Substitutions in a minibinder against MraZ

A helical tryptophan, with a second tryptophan and several charged side chains nearby, marked the site on the target, the transcriptional regulator MraZ from Bacteria candidate phyla. All structures and outcomes here were computed, and remain plausible predictions that no measurement has confirmed.

Target sequence: MLIGQYETSISVKRRVAVPSKFRKILGKKLIIARFYEGCLVMVGASGWDKLVTRLGSKSQTVTASVRDTDRFILGSAFEAEPDNQGRIIIPSVLTDYASIKDKVIFIGLMDRVEIWDRDTWQTREKEIGEYAGYLLERIAKDHRS

Starting minibinder, 63 residues: MTRKEAAEVILNFALGRQVSAESFEEALEILGIDYDPTTVLELLKIGLRELKEVEKEEREANQ

A model of the two together, with the target as the first chain:
């Protein structure tokens, strides 16, 4: 199960360390592709087959617009293998798509990993995530003395 | 699990907090979330929206 958020730096040559917890689950053959909302998705080889199958079955029931989105994701896939230090190189076409500058967030989502530009993630998450945290803490206090 | 509890599970997960796979999957089903195209950002938005709706319904029921 892929859970957690991990921030790390990406080099000017687009080299980045994959969190060791995720590497242990995903294996040595990683697949990275464009994903929804301007992030990247990362899976292992078996996870890619499952993701392709699930997205493909949904596109058969929806419009050409949805099929174009699936081709955008499926046609962008790159294979990567971590080096001895657990690092991969993310192709520039993918870092450009995700607007990745100098820091990334790896986010586990049970069976896949998302890769976000740290600043983009913080901007989009800031107001919603802070308010969500506040609400959860208020609810917890209401259930205590 | 209630809709309120499901929204809390989704929000805790989206904030990077530990949840069980069973609770997460149940919460997705209760809230009708289509997991396959969903990002963590979308989960955060959905979870917050659902919690606000449950609290609004509770307030109106008490009026």
């Amino acid at each position: 199960m892929l859970i957690g958020q991990y921030e790390t730096s990406i080099s000017v040559k687009r080299r980045v360390a994959v969190p060791s917890k995720f590497r242990k689950i995903l294996g040595k053959k990683l697949i990275i592709a464009r994903f929804y909302e301007g992030c990247l998705v990362m899976v292992g080889a078996s996870g890619w087959d499952k993701l392709v199958t699930r997205l493909g079955s949904k596109s058969q029931t929806v419009t050409a617009s949805v099929r174009d989105t699936d081709r955008f994701i499926l046609g962008s896939a790159f294979e990567a293998e971590p080096d001895n230090q657990g690092r991969i190189i993310i192709p520039s076409v993918l870092t450009d798509y995700a607007s990745i500058k100098d820091k990334v967030i790896f986010i586990g989502l049970m069976d896949r990993v998302e890769i976000w530009d740290r600043d983009t993630w913080q901007t989009r998450e800031k107001e919603i995530g802070e308010y969500a945290g506040y609400l959860l803490e208020r609810i917890a206090k209401d259930h205590r003395s | 699990m209630t809709r309120k509890e499901a929204a809390e599970v989704i929000l805790n997960f989206a904030l990077g907090r530990q949840v069980s796979a069973e609770s997460f999957e149940e919460a997705l089903e209760i809230l009708g979330i289509d997991y396959d195209p969903t990002t963590v950002l979308e989960l955060l938005k959905i979870g917050l929206r659902e919690l606000k709706e449950v609290e609004k319904e509770e307030r109106e029921a008490n009026q």

The binder had three helices and met the target mainly through helix 1, helix 3 and the loop leading into helix 3.

The first variant, p.Asp34Ser with p.Leu43Thr, ranked lower than the starting design. The binder's loop residue Asp34 had formed a salt bridge with target Lys58, while Leu43 in helix 3 had grazed target Leu109. Serine lacks the charge for that bridge, but the variant could not be placed reliably, leaving the cause uncertain.

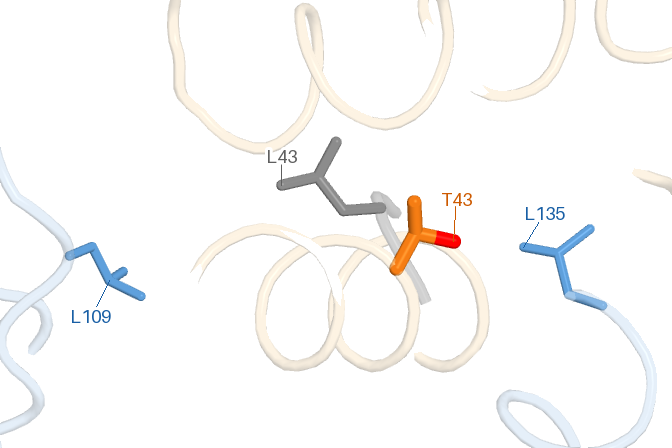
Close-up of p.Leu43Thr, with the old side chain in gray, the new one in orange, and target Leu109 and Leu135 in blue. The close-ups each come from a single predicted structure, whose polar contacts are dashed; the discussion ignores those that don't recur across predictions.

On its own, p.Leu41Phe in helix 3 ranked lower. The leucine had rested against target Trp116, Trp121 and Arg124. A rigid phenyl ring may have fitted there less well, although no dependable pose emerged to show it.

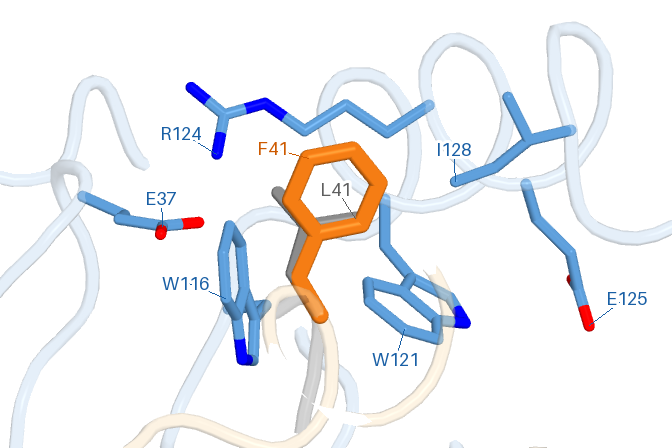
The p.Leu41Phe substitution with target Trp116, Trp121 and Arg124.

Pairing p.Leu15Tyr with p.Leu41Val also lowered the rank. Binder Leu15 in helix 1 had lain against target Gly129 and Ala132. Valine at 41 might have been too short to reach the target tryptophans, but the placement was uncertain and either substitution could have been responsible.

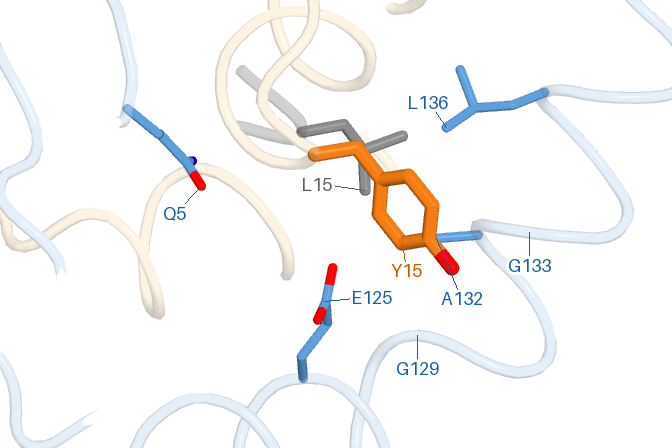
The p.Leu15Tyr substitution with target Gly129, Ala132 and Leu136.

With p.Glu8Ser and p.Val19Ile, the design ranked about the same, and neither was kept. Serine in helix 1 only brushed target Leu136, where glutamate had packed, and loop position 19 stayed at the fringe of target Ile3. Binder Leu15 also lost its packing against target Ala132, so these contacts seemed to matter little.

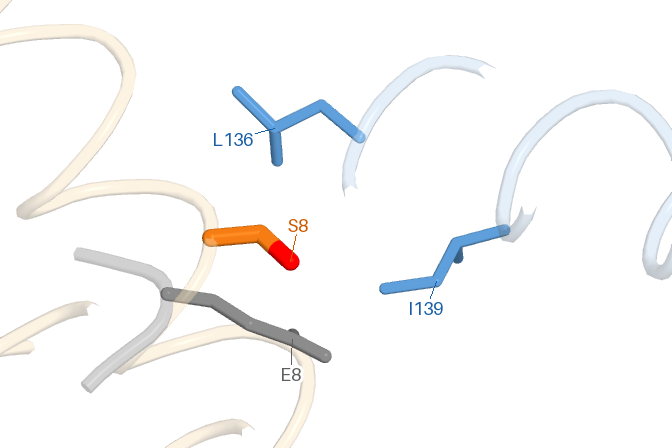
The p.Glu8Ser substitution with target Leu136 and Ile139.

The variant carrying p.Glu8Lys, p.Phe13Met, p.Pro37Gln and p.Glu55Asp ranked far higher and became the best design so far. In helix 1, Lys8 still lay against target Leu136, and Met13 against target Ile3 and Leu109. In the loop, Gln37 kept proline's contact with target Tyr36 and added target Leu55. Asp55 in helix 3 preserved the salt bridge to target Arg138 and also met Ile139. New hydrogen bonds joined binder Tyr35 to the target Asp111 backbone and binder Thr39 to target Glu37. Greater flexibility at 13 and 37 may have let the interface settle, though this variant could not apportion the gain.

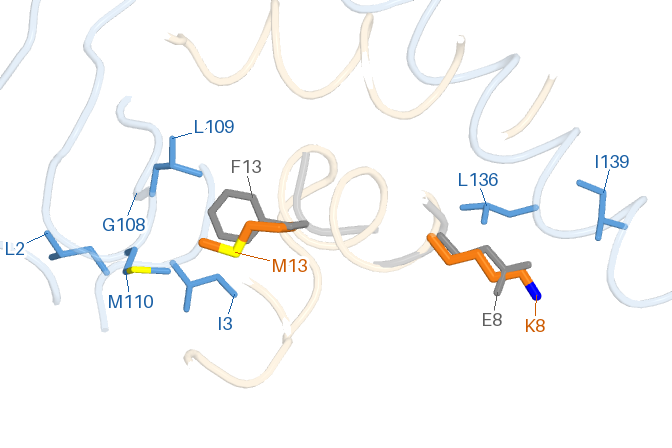
The p.Phe13Met and p.Glu8Lys substitutions with target Ile3, Leu109 and Leu136.

On that new background, p.Ala14Gly, p.Val19Ile, p.Leu41His and p.Leu43Lys together ranked far lower. No reliable complex emerged. The binder's Ala14 backbone had hydrogen-bonded to target Gln5, and its leucines had covered the target tryptophans and Leu109. Glycine may have loosened helix 1, or the polar replacements may have suited those surfaces poorly.

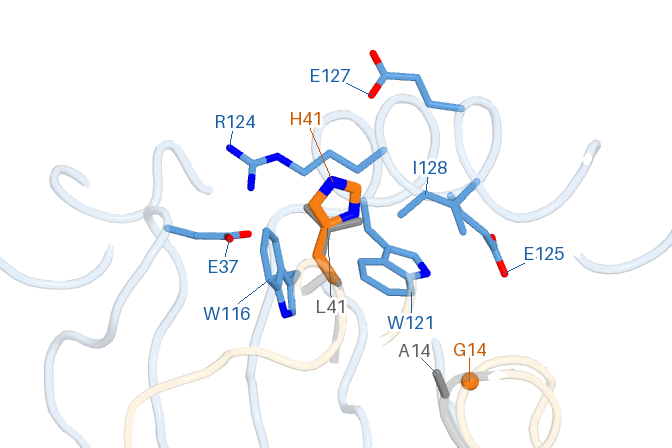
The p.Leu41His and p.Ala14Gly substitutions with target Trp116, Trp121 and Arg124.

Combining p.Lys4Tyr, p.Arg17Ala, p.Leu48Ile and p.Leu51Lys gave a much lower rank. In helix 3, Ile48 retained target Tyr131 and Ala132 and added Ile128. Binder Lys51, however, left the patch of target Leu135, Leu136 and Ile139 to hydrogen-bond with Tyr131. The packing of binder Leu11 and the salt bridge of Asp55 also disappeared. A charge facing that nonpolar patch was a plausible cause, though the changes at the peripheral positions 4 and 17 could have contributed.

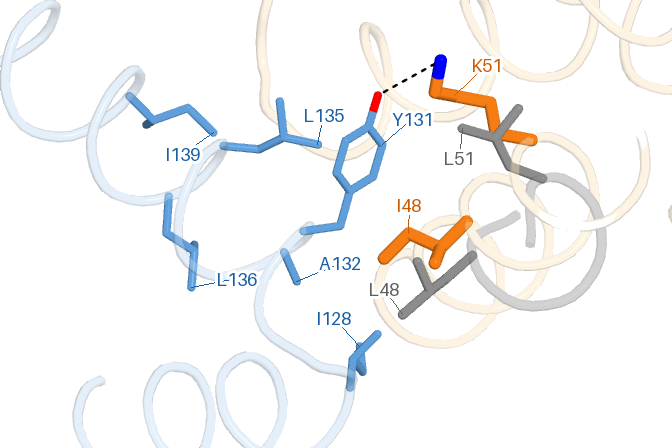
The p.Leu48Ile and p.Leu51Lys substitutions with target Tyr131, Leu135, Leu136 and Ile139.

A variant with p.Glu25Arg, p.Leu51Val, p.Glu58Leu and p.Arg59Gly likewise ranked far lower. Binder Arg25 stayed against target Met110, but the shorter Val51 no longer reached target Leu136, and binder Tyr35 lost its hydrogen bonds to the backbone of target Leu109 and Asp111. These losses may have outweighed a new contact between binder Leu58 and target Asp142, and the removal of a positive charge near target Arg138.

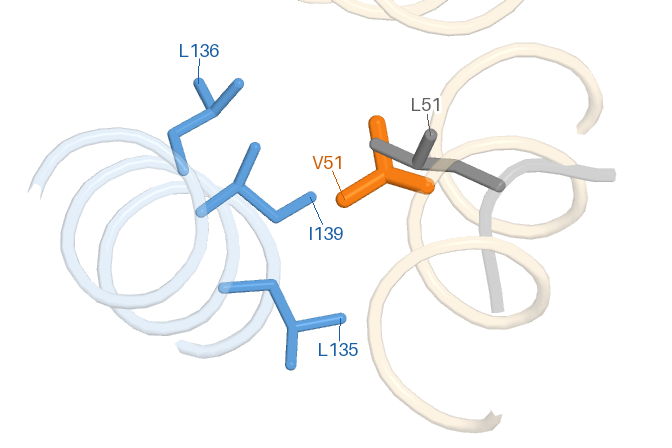
The p.Leu51Val substitution with target Leu135, Leu136 and Ile139.

Together, p.Leu41Tyr and p.Leu44Arg ranked higher, and both were carried forward. Binder Tyr41 kept the packing against target Trp116, Trp121 and Arg124, reached Ile128 and hydrogen-bonded to Glu127. Binder Leu44 had simply lain against target Glu125, Ile128 and Gly129, whereas arginine formed a salt bridge with Glu125 while resting on Trp121 and Ile128. Both thus combined packing with a polar tip suited to a target carboxylate. The hydroxyl might explain why tyrosine fared differently from phenylalanine, but the background had changed and neither substitution was tested alone.

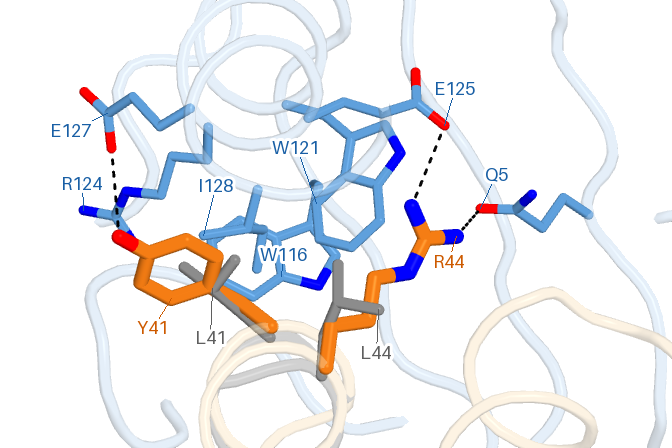
The p.Leu41Tyr and p.Leu44Arg substitutions with target Trp121, Glu125 and Glu127.

The single substitution p.Arg17Met ranked far lower. This loop arginine had only skimmed target Ile3 and Leu136, and methionine still skimmed Ile3, so local contacts explained little. The effect may have been indirect, since binder Met13 lost its packing against target Ile3, as did binder Leu48 against target Tyr131.

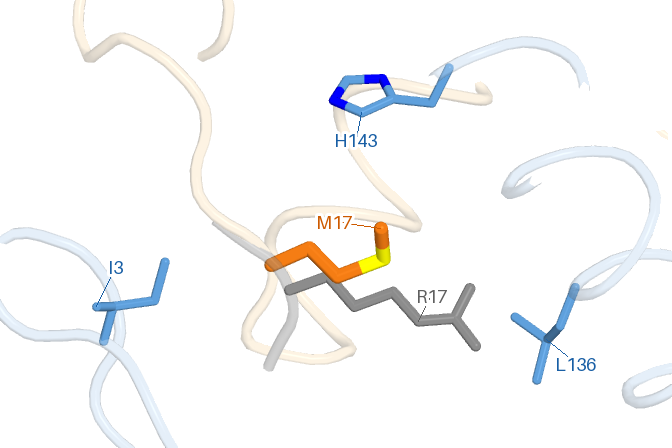
The p.Arg17Met substitution with target Ile3, Leu136 and His143.

The reversion p.Met13Phe ranked far below the best design so far. Methionine had nestled among target Met1, Ile3, Leu109 and Met110, and with phenylalanine the binder had no trustworthy placement. This isolated position 13 and suggested that, in this background, a flexible chain fitted the nonpolar patch better than a ring.

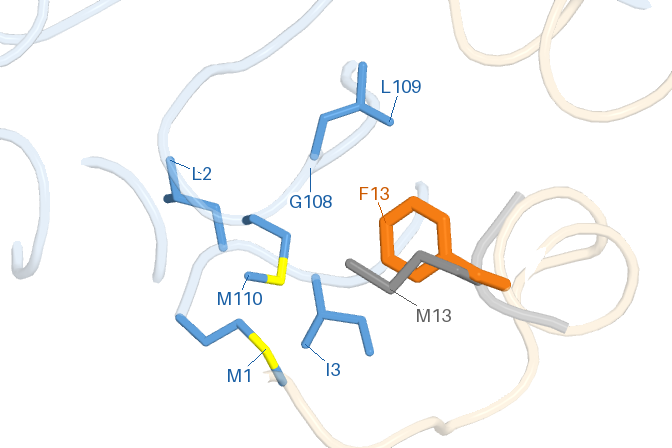
The p.Met13Phe substitution with target Met1, Ile3, Leu109 and Met110.

A much lower rank followed p.Tyr35Ile. The loop tyrosine had hydrogen-bonded to the backbone of target Leu109 and Asp111 and lain against Leu109, Met110 and Arg112. Isoleucine retained only the Leu109 packing and its main-chain bond to Arg112. The ring and hydroxyl therefore probably helped anchor the binder's loop.

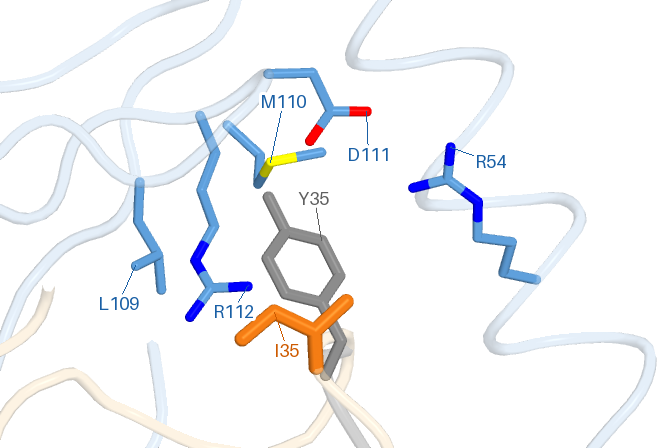
The p.Tyr35Ile substitution with target Leu109, Met110, Asp111 and Arg112.

The single substitution p.Leu15Phe ranked higher and joined the best design so far. Leucine had by then only grazed target Gln5 and Leu136, and phenylalanine made no persistent target contact. Binder Gln18 gained packing against target Met1, while binder Leu51 lost it against target Leu135. These contacts did not clearly explain the gain.

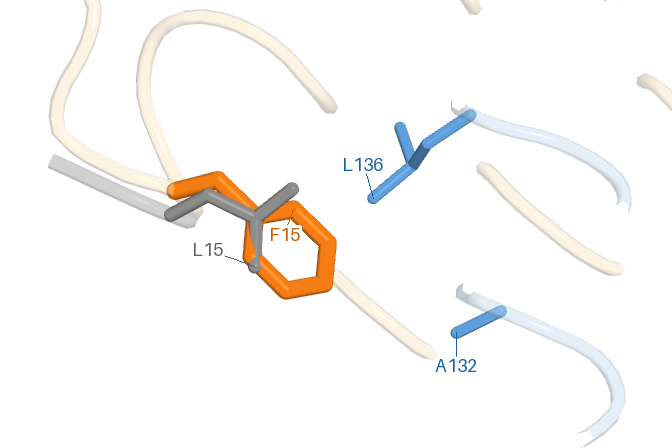
The p.Leu15Phe substitution with target Ala132 and Leu136.

In helix 2, p.Phe24Leu ranked far lower. The ring had covered target Leu109 and Met110, whereas leucine held no lasting contact. Binder Met13 also slipped from target Met1 and Ile3, and binder Tyr35 lost its bond to the target Asp111 backbone, suggesting that Phe24 supported both residues.

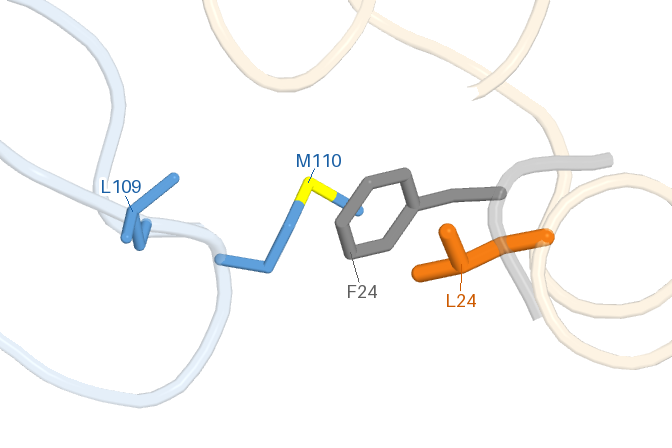
The p.Phe24Leu substitution with target Leu109 and Met110.

With p.Asp34Tyr and p.Val40Gly, the design ranked much lower. Binder Asp34 had paired with target Lys58, and Val40, at the start of helix 3, had packed against target Ile107, Leu109 and Glu114. Losing either the charge or the nonpolar side chain could have been costly, but the complex was too uncertain to tell.

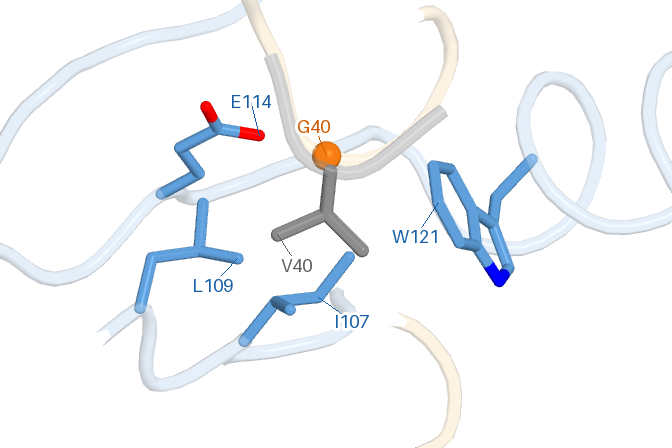
The p.Val40Gly substitution with target Ile107, Leu109 and Glu114.

The rank was essentially unchanged by p.Asp36Tyr, which was not retained. The loop aspartate had formed salt bridges with target Arg54 and Lys58, while tyrosine lay against target Lys50, Leu51 and Arg54. Broader packing apparently made up for the lost charge pairing.

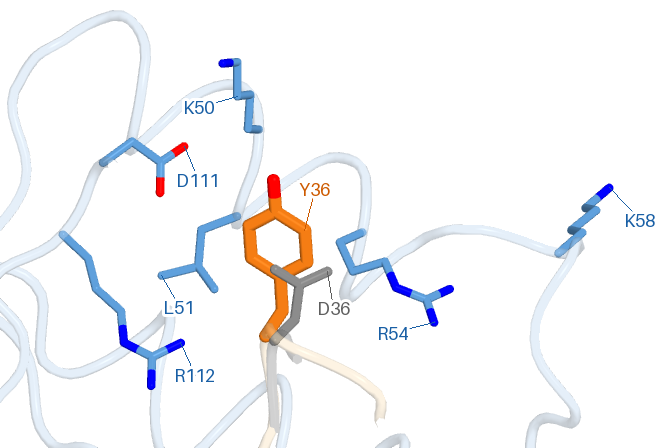
The p.Asp36Tyr substitution with target Lys50, Leu51, Arg54 and Lys58.

The combination of p.Phe24Gly, p.Glu25Ala, p.Asp36Lys and p.Tyr41Thr ranked far lower. It removed the rings facing target Met110 and Trp121 and put a positive charge where aspartate had paired with target Arg54 and Lys58. Any of these might have hurt, and no credible pose was available to distinguish them.

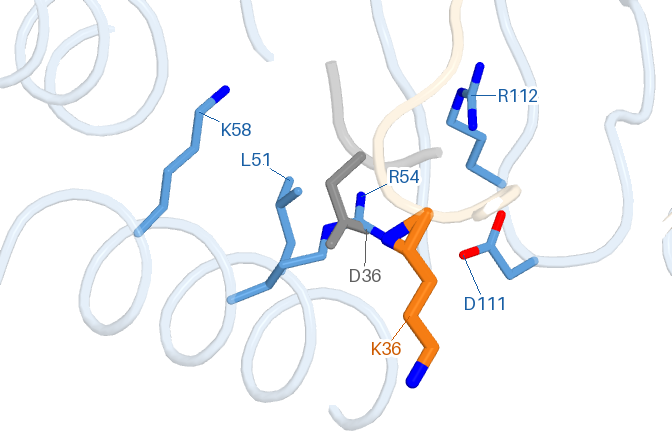
The p.Asp36Lys substitution with target Arg54 and Lys58.

Together, p.Glu25Arg and p.Arg44Gln ranked lower. Binder Gln44 still rested on target Trp121 and Ile128 but, being neutral, lost the salt bridge to Glu125. That loss was a likely cause, although binder Arg25, now packed against target Met110, could have shared responsibility.

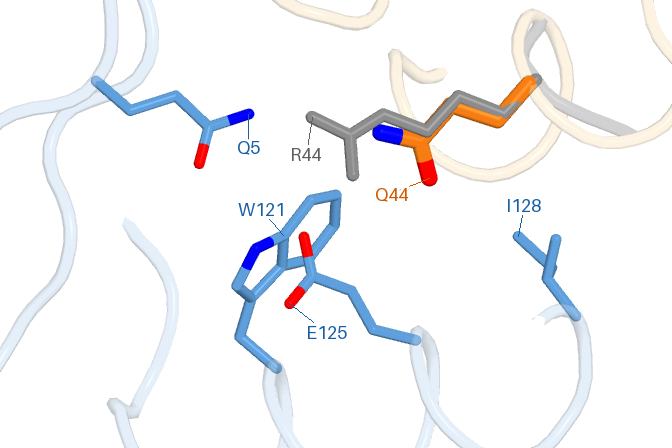
The p.Arg44Gln substitution with target Trp121, Glu125 and Ile128.

A variant bearing p.Gln37Ile, p.Glu42Arg, p.Arg44Leu and p.Asp55Glu ranked far lower. Its position on the target was unresolved. Isoleucine could not reproduce glutamine's hydrogen bond to target Tyr36, nor leucine the salt bridge to target Glu125. Those losses may have outweighed any relief of repulsion between binder Glu42 and target Glu37, while the effect of a longer acid facing target Arg138 remained unknown.

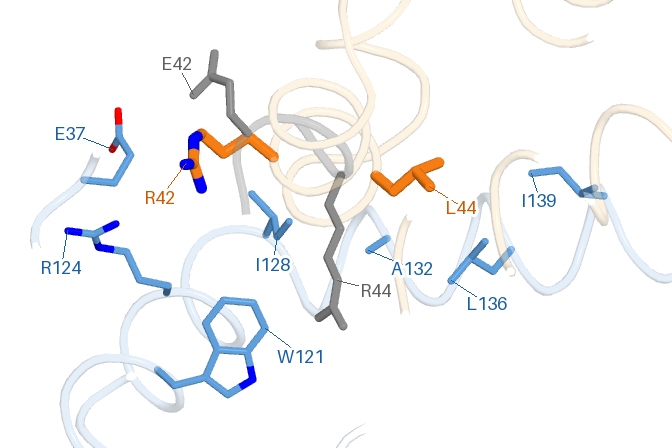
The p.Arg44Leu and p.Glu42Arg substitutions, laid onto the earlier design's pose, with target Glu37, Trp121 and Ile128.

The best design overall carried p.Glu8Lys, p.Phe13Met, p.Leu15Phe, p.Pro37Gln, p.Leu41Tyr, p.Leu44Arg and p.Glu55Asp. It ranked far higher than the start, and its interface was predicted with confidence.

Final sequence: MTRKEAAKVILNMAFGRQVSAESFEEALEILGIDYDQTTVYELRKIGLRELKEVDKEEREANQ

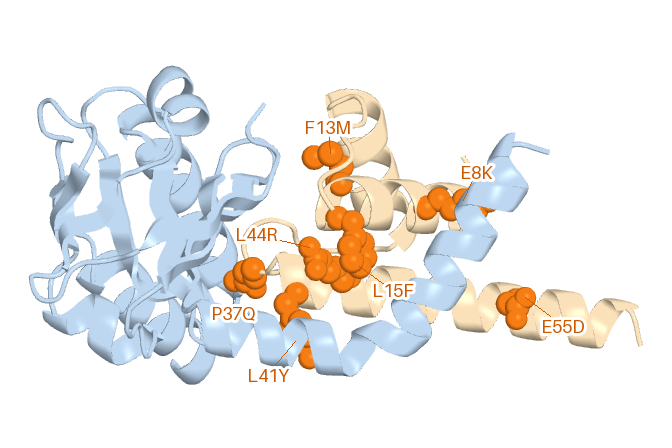
The whole final complex, with the target in pale blue, the binder in pale orange and the side chains that differ from the start as orange spheres.

Around target Leu109 and Met110, the predictions favored a binder with a flexible methionine at 13, an aromatic ring at 24 and a tyrosine at 35 bonded to the target backbone. Single substitutions supported each of these, as well as Phe15 and Arg17, which had little direct contact. Near the target tryptophans, the favored pair was binder Tyr41 and Arg44, packing against the rings while reaching target Glu127 and Glu125.

On the weaker evidence of combined substitutions, the predictions also favored nonpolar Val40 and Leu51 on the binder, Gln37 beside target Tyr36, and acids at 34 and 55 facing target Lys58 and Arg138. Binder position 36 accepted aspartate or tyrosine. They disfavored smaller aliphatic residues at 24 and 35, methionine at 17, and phenylalanine at 13 or 41, and, less certainly, glycine at 40, lysine at 36 or 51, and loss of the positive charge at 44.